Target, a UrcA family protein: MKKMIILIASVISIGYYLNAKASQSSFKKETEVKTFSDIYYKIETSSVSIDEIIIGATEFALTMCADRSYQEALGNTVQSCNHHFKMTKDRCASYLIKNSQRFYKDKTKVTLLTERFINCVS

Starting nanobody, numbered sequentially along the chain: EVQLVESGGGLVQPGRSLTLSCAASGFTLSDVPMGWYRQAPGKQRELVAAIALSIIRYADSVKGRFTISRDNAKNSIYLQMNSLRPEDTALYYCARHRSSGGEAFYVWGQGTQVTVSS

Here is the predicted structure of the unmutated complex.
């Protein structure tokens, strides 16, 4: 009787712990940064890394390249904009990383860094 | 639901001014590239002005005459059109877009008509 009670209590405790861990894990979902808007959403409850800022700024810059009417009005093509981005992105990313902090929570600073990257790859 | 509503169009004489407005709902427009586009009858839709963060660009045909601006508190963009010409006659659209897999995806309003005539 003692051994069976101890075994049942251990199984219940393990099940509670695993269920609580699983619930905690699935309850808290980190924002994956895919777009610039994801950065602004994430900094309301957390901070963003410089790498995440570059991901969102990349999406923003390529969105500007994809606007055919916009590019044609400036004497460009979608293809020439994408090509220039491809040729400059690594240098621009490295420059931004070297001149910034690892994490940001300030919307104004995030916006400034994004503009710096866009201007660099333009 | 993402929506864009244009307003402020009308009939005006050459040389006069108009201000177009675009109110956005369902998203924060300062987070994405936004633009004004126009389409005259029988022509393709073309860019007029774009705003992306603090980066502003204009089509050559309107540079110096038109000004795009943004009011984040009203979640709106504007197009101030000065020195209007008959060739500015068109249906004016506000647009938001994003890129997915290298393809542009636009959300358009229904447009507001601008007619410049004597």
């Amino acid at each position: 009787m003692k051994k069976m009670i101890i075994l049942i209590a251990s199984v219940i405790s393990i099940g509670y712990y695993l269920n609580a861990k699983a619930s905690q894990s699935s309850f808290k979902k980190e924002t994956e940064v895919k777009t610039f808007s994801d950065i602004y959403y994430k900094i309301e409850t957390s901070s963003v890394s410089i790498d995440e800022i570059i991901i969102g700024a990349t999406e923003f810059a390529l969105t500007m390249c994809a606007d055919r009417s916009y590019q044609e009005a400036l004497g460009n093509t979608v293809q020439s904009c994408n090509h220039h981005f491809k040729m400059t992105k690594d240098r621009c990313a490295s420059y931004l990383i070297k001149n910034s902090q690892r994490f940001y929570k300030d919307k104004t600073k995030v916006t400034l860094l994004t503009e710096r990257f866009i201007n660099c790859v333009s | 639901e993402v929506q864009l509503v244009e307003s402020g169009g009308g009939l005006v004489q050459p040389g006069r001014s108009l201000t177009l407005s675009c109110a956005a709902s369902g998203f924060t427009l300062s987070d994405v590239p936004m633009g004004w586009y126009r389409q005259a009858p029988g022509k393709q839709r073309e860019l007029v002005a774009a705003i992306a963060l603090s980066i502003i660009r204009y089509a050559d045909s309107v540079k110096g005459r038109f000004t795009i601006s943004r009011d984040n508190a009203k979640n709106s963009i504007y197009l101030q059109m000065n020195s209007l010409r008959p060739e500015d006659t068109a249906l004016y659209y506000c647009a938001r877009h994003r890129s997915s897999g290298g393809e542009a995806f636009y959300v358009w309003g229904q447009g507001t008509q601008v007619t410049v005539s004597s």

All structures and binding outcomes described here are computed predictions, not measurements.

## Round 1: positions 33 and 58

What happens when the binder takes P to K at position 33 and Y to R at position 58? In CDR1, P33 rests on target F60, while Y58 in CDR2 only grazes target L74.

Prediction: The variant is predicted to bind worse, so the starting sequence remains the working design. It cannot be placed reliably on the target, which leaves no new contacts to read. A charged lysine may suit the nonpolar F60 poorly, but either mutation could be responsible.

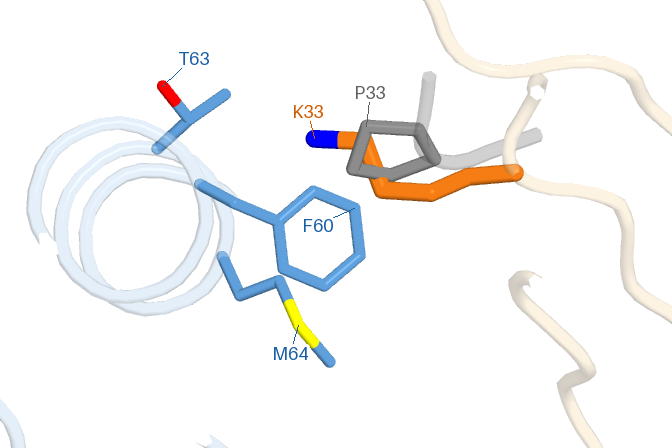
P to K at position 33, with the old side chain in gray, the new one in orange and target F60, T63 and M64 in blue. Dashes in these pictures mark polar contacts in a single prediction; the text counts only contacts that most of the models share.

## Round 2: position 97

Binder H97, in CDR3, lies against target T63 and D67. What does H to V at position 97 do?

Prediction: The calculation strongly favors it, and V97 enters the working design. Valine touches only T63. Elsewhere, binder L47 gains a backbone hydrogen bond to target S69 and binder S99 gains a hydrogen bond to T63, while binder R57 loses its bond to target Y70. A smaller, nonpolar side chain probably lets the surrounding residues settle more closely on the target.

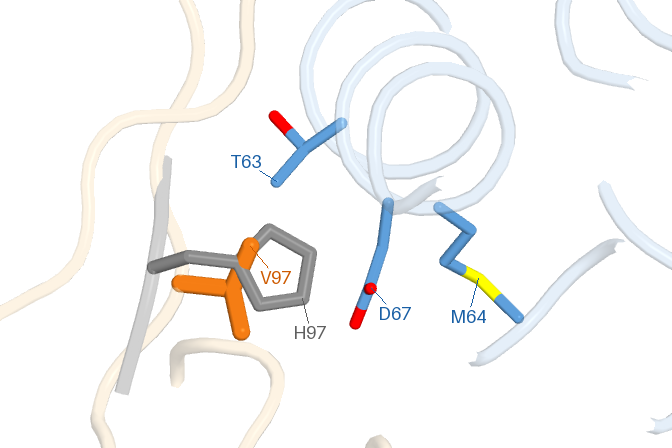
H to V at position 97, beside target T63, M64 and D67.

## Round 3: positions 33 and 99

How does the binder fare with P to N at position 33 and S to L at position 99? P33 now contacts target F60 and T63, and S99 in CDR3 hydrogen-bonds to T63.

Prediction: It is predicted to bind far worse, and neither mutation is kept. No dependable arrangement of the complex emerges. Leucine lacks serine's hydroxyl, and asparagine brings a polar group toward F60, so both may contribute.

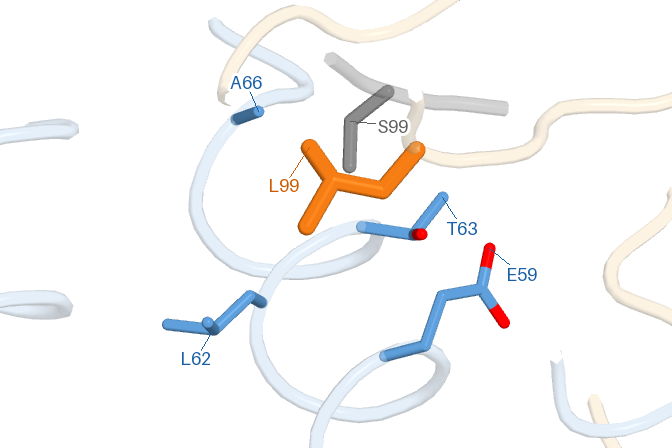
S to L at position 99, near target E59, L62, T63 and A66.

## Round 4: positions 98 and 99

In the binder's CDR3, R98 brushes target S37 and T63, and S99 hydrogen-bonds to T63. What follows from R to S at position 98 with S to T at position 99?

Prediction: Computed binding is about the same, and the working design stands. S98 skims T63, while T99 rests against it without the hydrogen bond. This suggests that neither the arginine nor that bond is essential, although the two mutations could offset each other.

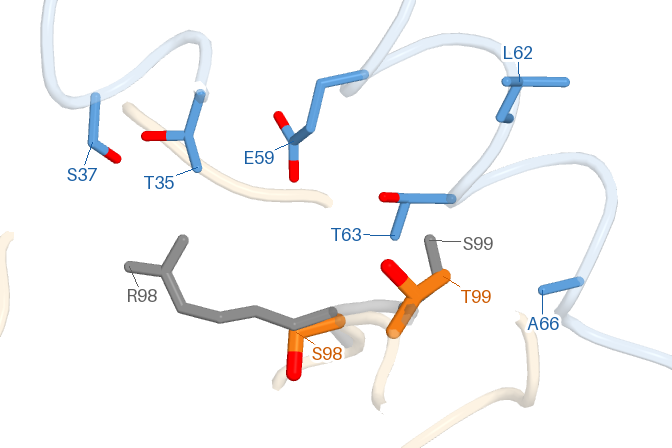
R to S at position 98 and S to T at position 99, with target S37, E59, T63 and their neighbors.

## Round 5: positions 33 and 52

What comes of P to L at position 33 together with A to L at position 52? Binder P33 meets target F60 and T63, and A52 in CDR2 meets target F60 and M64.

Prediction: This variant is predicted to bind better, and both leucines join the working design. L33 contacts T63 and M64, and L52 contacts F60 and M64, while binder R57 leaves target L74. The larger aliphatic side chains plausibly fill this hydrophobic patch more fully, though their shares of the gain cannot be separated.

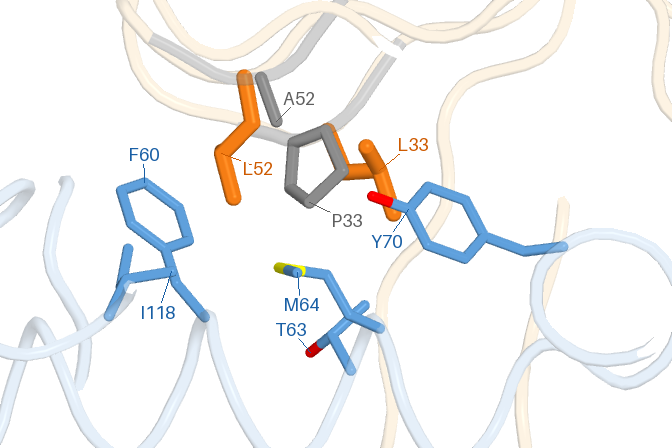
P to L at position 33 and A to L at position 52, among target F60, T63, M64, Y70 and I118.

## Round 6: positions 31 and 52

Binder D31, in CDR1, touches target F36, S37 and Y40 and hydrogen-bonds to S37, while binder L52 covers target F60 and M64. What about D to N at position 31 with L to F at position 52?

Prediction: The pair is disfavored by the calculation and is set aside. N31 preserves the aspartate's contacts. F52 reaches target F36, F60 and I118 but leaves M64, and binder L53 loses F60 as binder L33 gains it. The bulky ring is a likely cause, though the lost charge at position 31 may also matter.

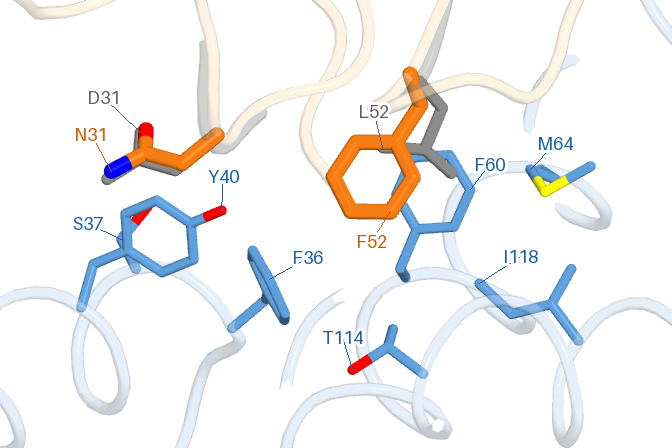
D to N at position 31 and L to F at position 52, with target residues including F36, S37, F60, M64 and I118.

## Round 7: positions 99 and 102

How does CDR3 respond to S to H at position 99 and G to L at position 102? Binder S99 hydrogen-bonds to target T63, and binder G102 just reaches target A66.

Prediction: Binding is predicted to be far worse, and both mutations are dropped. H99 touches T63 without the bond, and L102 only skims target L62 and A66. Despite some new CDR2 contacts, binder D31 loses its hold on target F36 and S37. Added bulk in CDR3 may disturb the fit as far away as CDR1.

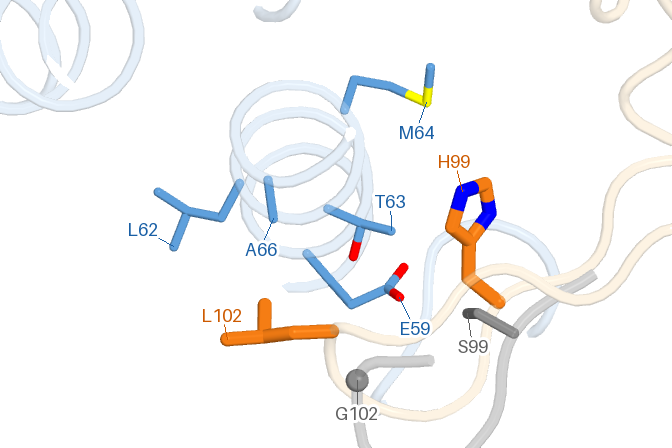
S to H at position 99 and G to L at position 102 near target L62, T63 and A66, with the old binder overlaid on the new pose.

## Round 8: positions 50 and 99

Binder A50, in CDR2, sits against target Y70, and binder S99 bonds to target T63. What is the effect of A to V at position 50 with S to Y at position 99?

Prediction: The calculation strongly disfavors the pair, leaving the working design unchanged. V50 still meets Y70, while Y99 spreads over target F60, T63, M64 and D67 and hydrogen-bonds to D67. The binder shifts, however, and its D31 loses target F36 and the bonds to S37. Making room for tyrosine may cost more than its contacts return.

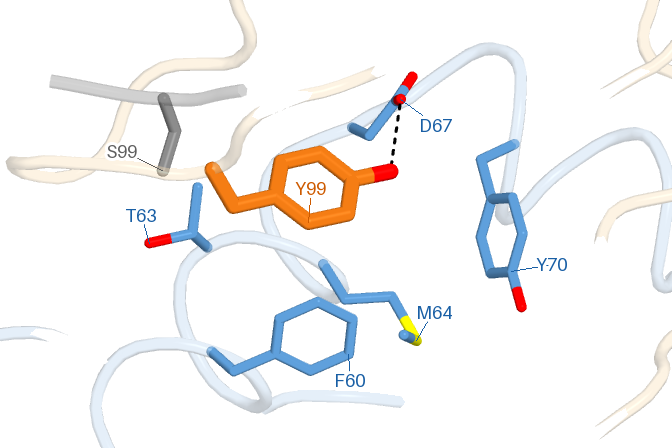
S to Y at position 99 near target F60, T63, M64, D67 and Y70, with the old binder overlaid on the new pose.

## Round 9: positions 52 and 54

What if CDR2 takes L to A at position 52 and S to T at position 54? Binder L52 contacts target F60 and M64, and binder S54 hydrogen-bonds to target E115.

Prediction: The variant is predicted to bind far worse and is not kept. T54 retains the bonds to E115 and also leans against it. A52 touches only F60, and binder L47 loses target A73. Reduced hydrophobic coverage seems the likelier cause, though threonine is not tested alone.

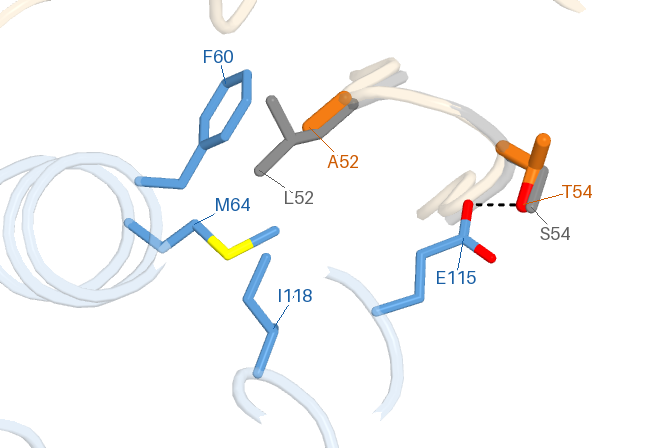
L to A at position 52 and S to T at position 54, with target F60, M64, E115 and I118.

## Round 10: position 32

Binder V32, in CDR1, makes only glancing contact with target S37 and F60. How does V to M at position 32 turn out?

Prediction: It is strongly disfavored by the calculation, so valine stays. M32 just brushes S37, while binder L47 loses its packing against target S69 and binder L52 loses target M64. Valine may support the loop's shape in a way that the longer methionine cannot.

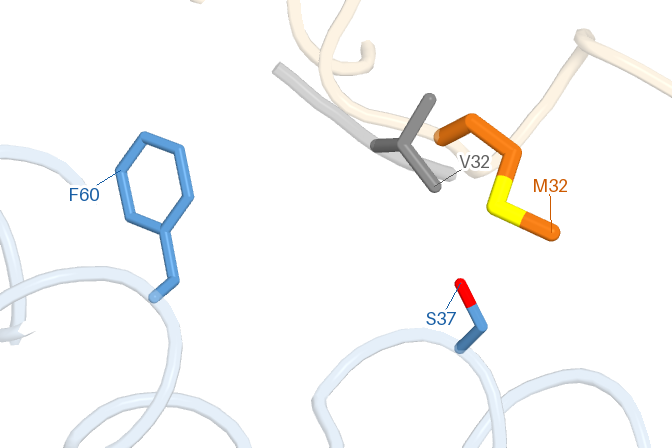
V to M at position 32, near target S37 and F60.

## Round 11: position 52

What does L to I at position 52 change, given that this binder leucine lies across target F60 and M64?

Prediction: Isoleucine is predicted to make the design bind far worse, and L52 remains. I52 contacts target F36 and F60 but misses M64. Binder L53 and I55 pick up aromatic contacts, while binder D31 loses target F36, Y40 and a hydrogen bond to S37. The two side chains are equal in size, so branching next to the backbone probably spoils the fit.

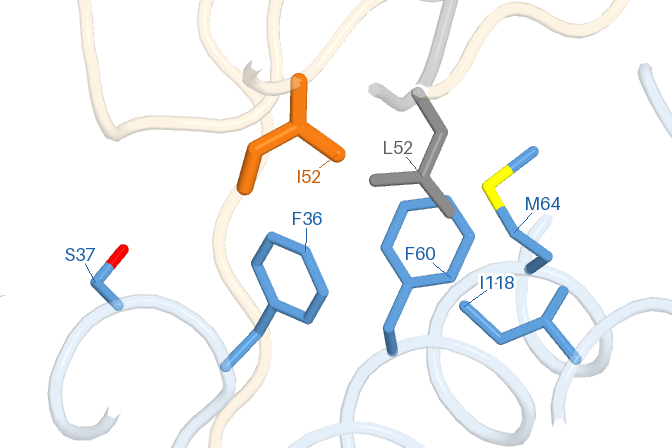
L to I at position 52, with target F36, S37, F60, M64 and I118.

## Round 12: position 106

Binder Y106, in CDR3, rests against target D67 and hydrogen-bonds to it. What results from Y to S at position 106?

Prediction: The calculation strongly disfavors serine, and tyrosine is retained. The variant's position on the target is too uncertain to give contacts. Serine also has a hydroxyl, but it is probably too short to reach D67 and offers no ring for packing.

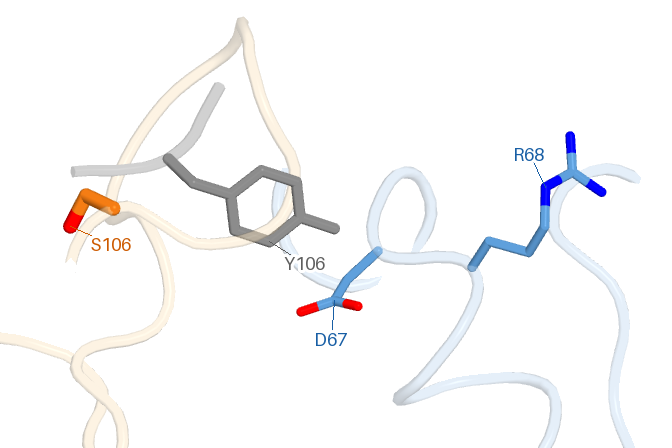
Y to S at position 106, beside target D67 and R68.

## Round 13: positions 99 and 106

How do S to G at position 99 and Y to T at position 106 fare together? The old binder residues hydrogen-bond to target T63 and D67, respectively.

Prediction: The variant is predicted to bind far worse and is discarded. Again there is no trustworthy model of the complex. Judging by round 12, losing the tyrosine could be enough, so glycine's effect is unclear.

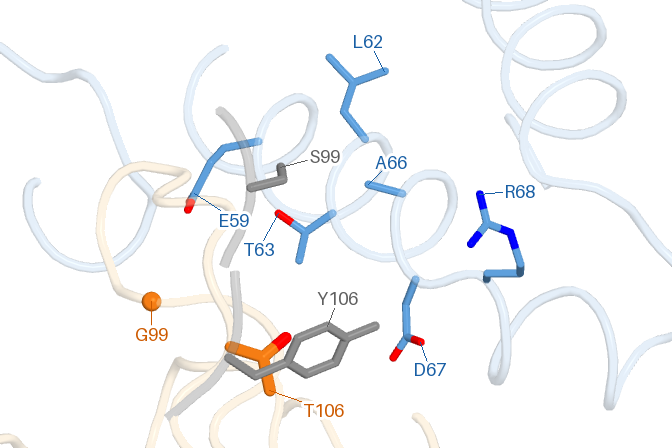
S to G at position 99 and Y to T at position 106 near target T63, A66, D67 and R68, with the variant overlaid on the earlier design's pose.

## Round 14: positions 31 and 99

Binder D31 touches target F36 and Y40 and bonds to S37, while binder S99 bonds to target T63. What happens with D to E at position 31 and S to Y at position 99?

Prediction: This pair is strongly disfavored by the calculation and goes no further. E31 forms a salt bridge with target K107, and Y99 makes the same contacts as in round 8. The binder moves again, and its framework Y37 loses target D67. Tyrosine at position 99 is common to both rounds, making it the likely source of the shift.

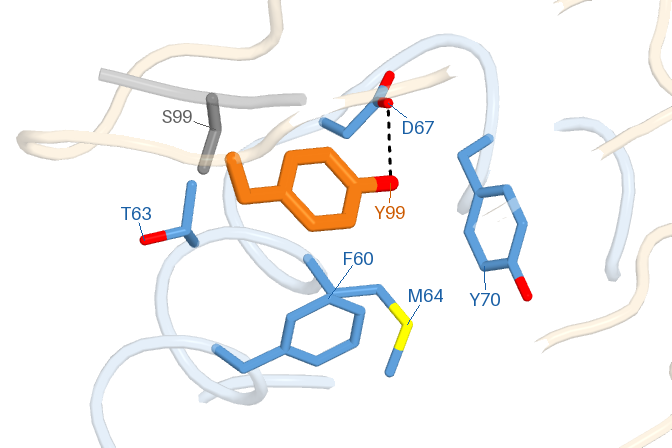
S to Y at position 99 among target F60, T63, M64, D67 and Y70, with the old binder superimposed on the new pose.

## Round 15: positions 31 and 57

What comes of D to M at position 31 with R to L at position 57? Binder D31 contacts target F36, S37 and Y40, with hydrogen bonds to S37, and R57 in CDR2 lies against target Y70.

Prediction: The variant is predicted to bind better and becomes the working design. M31 rests on S37 and Y40 without hydrogen bonds. L57 covers target Y70, A73 and L74, while binder L47 gives up A73. Nonpolar side chains appear to suit these largely hydrophobic surfaces, though either mutation could supply most of the gain.

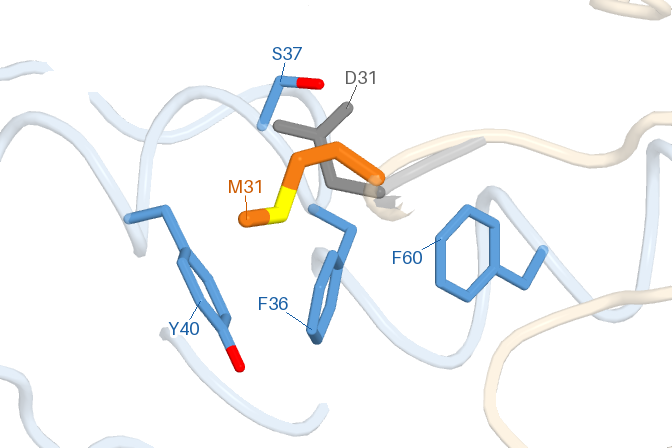
D to M at position 31, with target F36, S37, Y40 and F60.

## Round 16: positions 53 and 57

In CDR2, binder L53 contacts target F36, F60, T111, T114 and E115, and binder L57 contacts target Y70, A73 and L74. What about L to A at position 53 with L to K at position 57?

Prediction: Binding is predicted to be far worse, so both leucines stay. A53 keeps only E115, and K57 only L74. The binder shifts, gaining a bond from its S99 to target E59 but losing its framework bonds to target D67 and S69. Thinning two hydrophobic contacts at once probably unseats it.

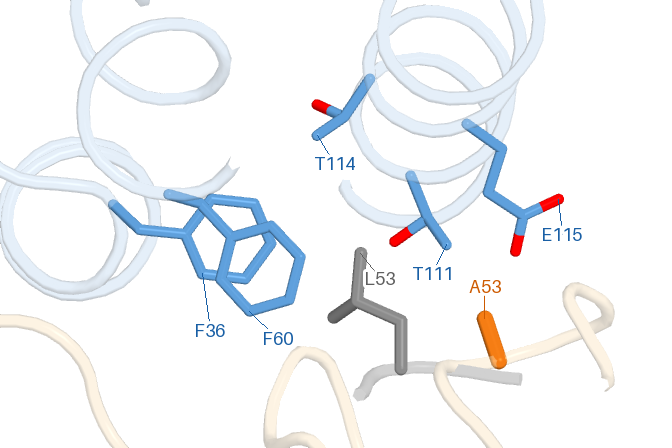
L to A at position 53, among target F36, F60, T111, T114 and E115.

## Round 17: position 55

Binder I55, in CDR2, lies against target E115 and I118. What does I to F at position 55 do?

Prediction: The calculation has no clear preference, and I55 stays in the working design. F55 keeps both contacts and adds target N119. The site seems to have room for a ring without rewarding it.

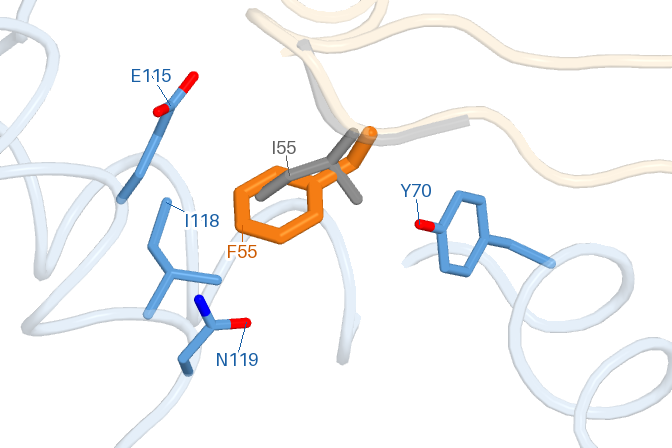
I to F at position 55, near target Y70, E115, I118 and N119.

## What does this target want from a binder?

The best design by prediction carries M31, L33, L52, L57 and V97 from rounds 2, 5 and 15: EVQLVESGGGLVQPGRSLTLSCAASGFTLSMVLMGWYRQAPGKQRELVAAILLSIILYADSVKGRFTISRDNAKNSIYLQMNSLRPEDTALYYCARVRSSGGEAFYVWGQGTQVTVSS

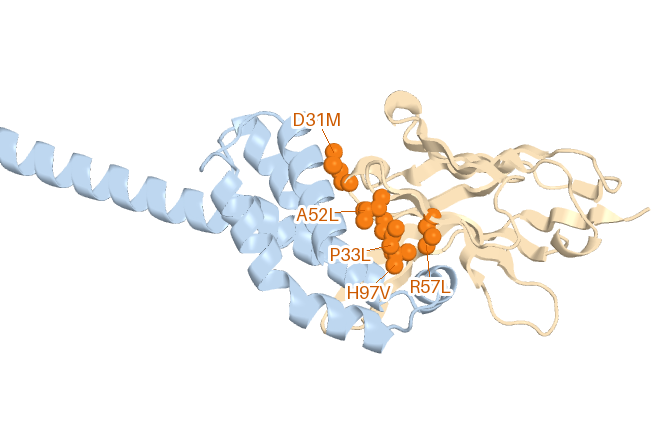
The whole final complex, with the target in pale blue, the binder in pale orange and side chains that differ from the start as orange spheres.

This design is predicted to bind far better than the start, with a confidently modelled interface.

The predictions favor aliphatic binder side chains over the target's hydrophobic helical surfaces: L33 and L52 around target F60, T63 and M64, L53 among target F36, F60 and T114, and L57 on target Y70, A73 and L74. Binder M31 fits against target Y40, and a compact V97 beside target T63 gives the clearest gain from a single mutation. The favored design also holds hydrogen bonds from binder Y37 and Y106 to target D67, binder S54 to target E115, binder S99 to target T63, and binder L47, by way of the backbone, to target S69.

Shape matters as well as chemistry. The predictions prefer leucine at binder position 52 to isoleucine and, less certainly, to alanine or phenylalanine. They favor serine or threonine at position 99, where every bulkier residue fares poorly, though always alongside another mutation. They argue against methionine at position 32, a short side chain at position 106, and new local contacts that come at the price of displacing the rest of the binder.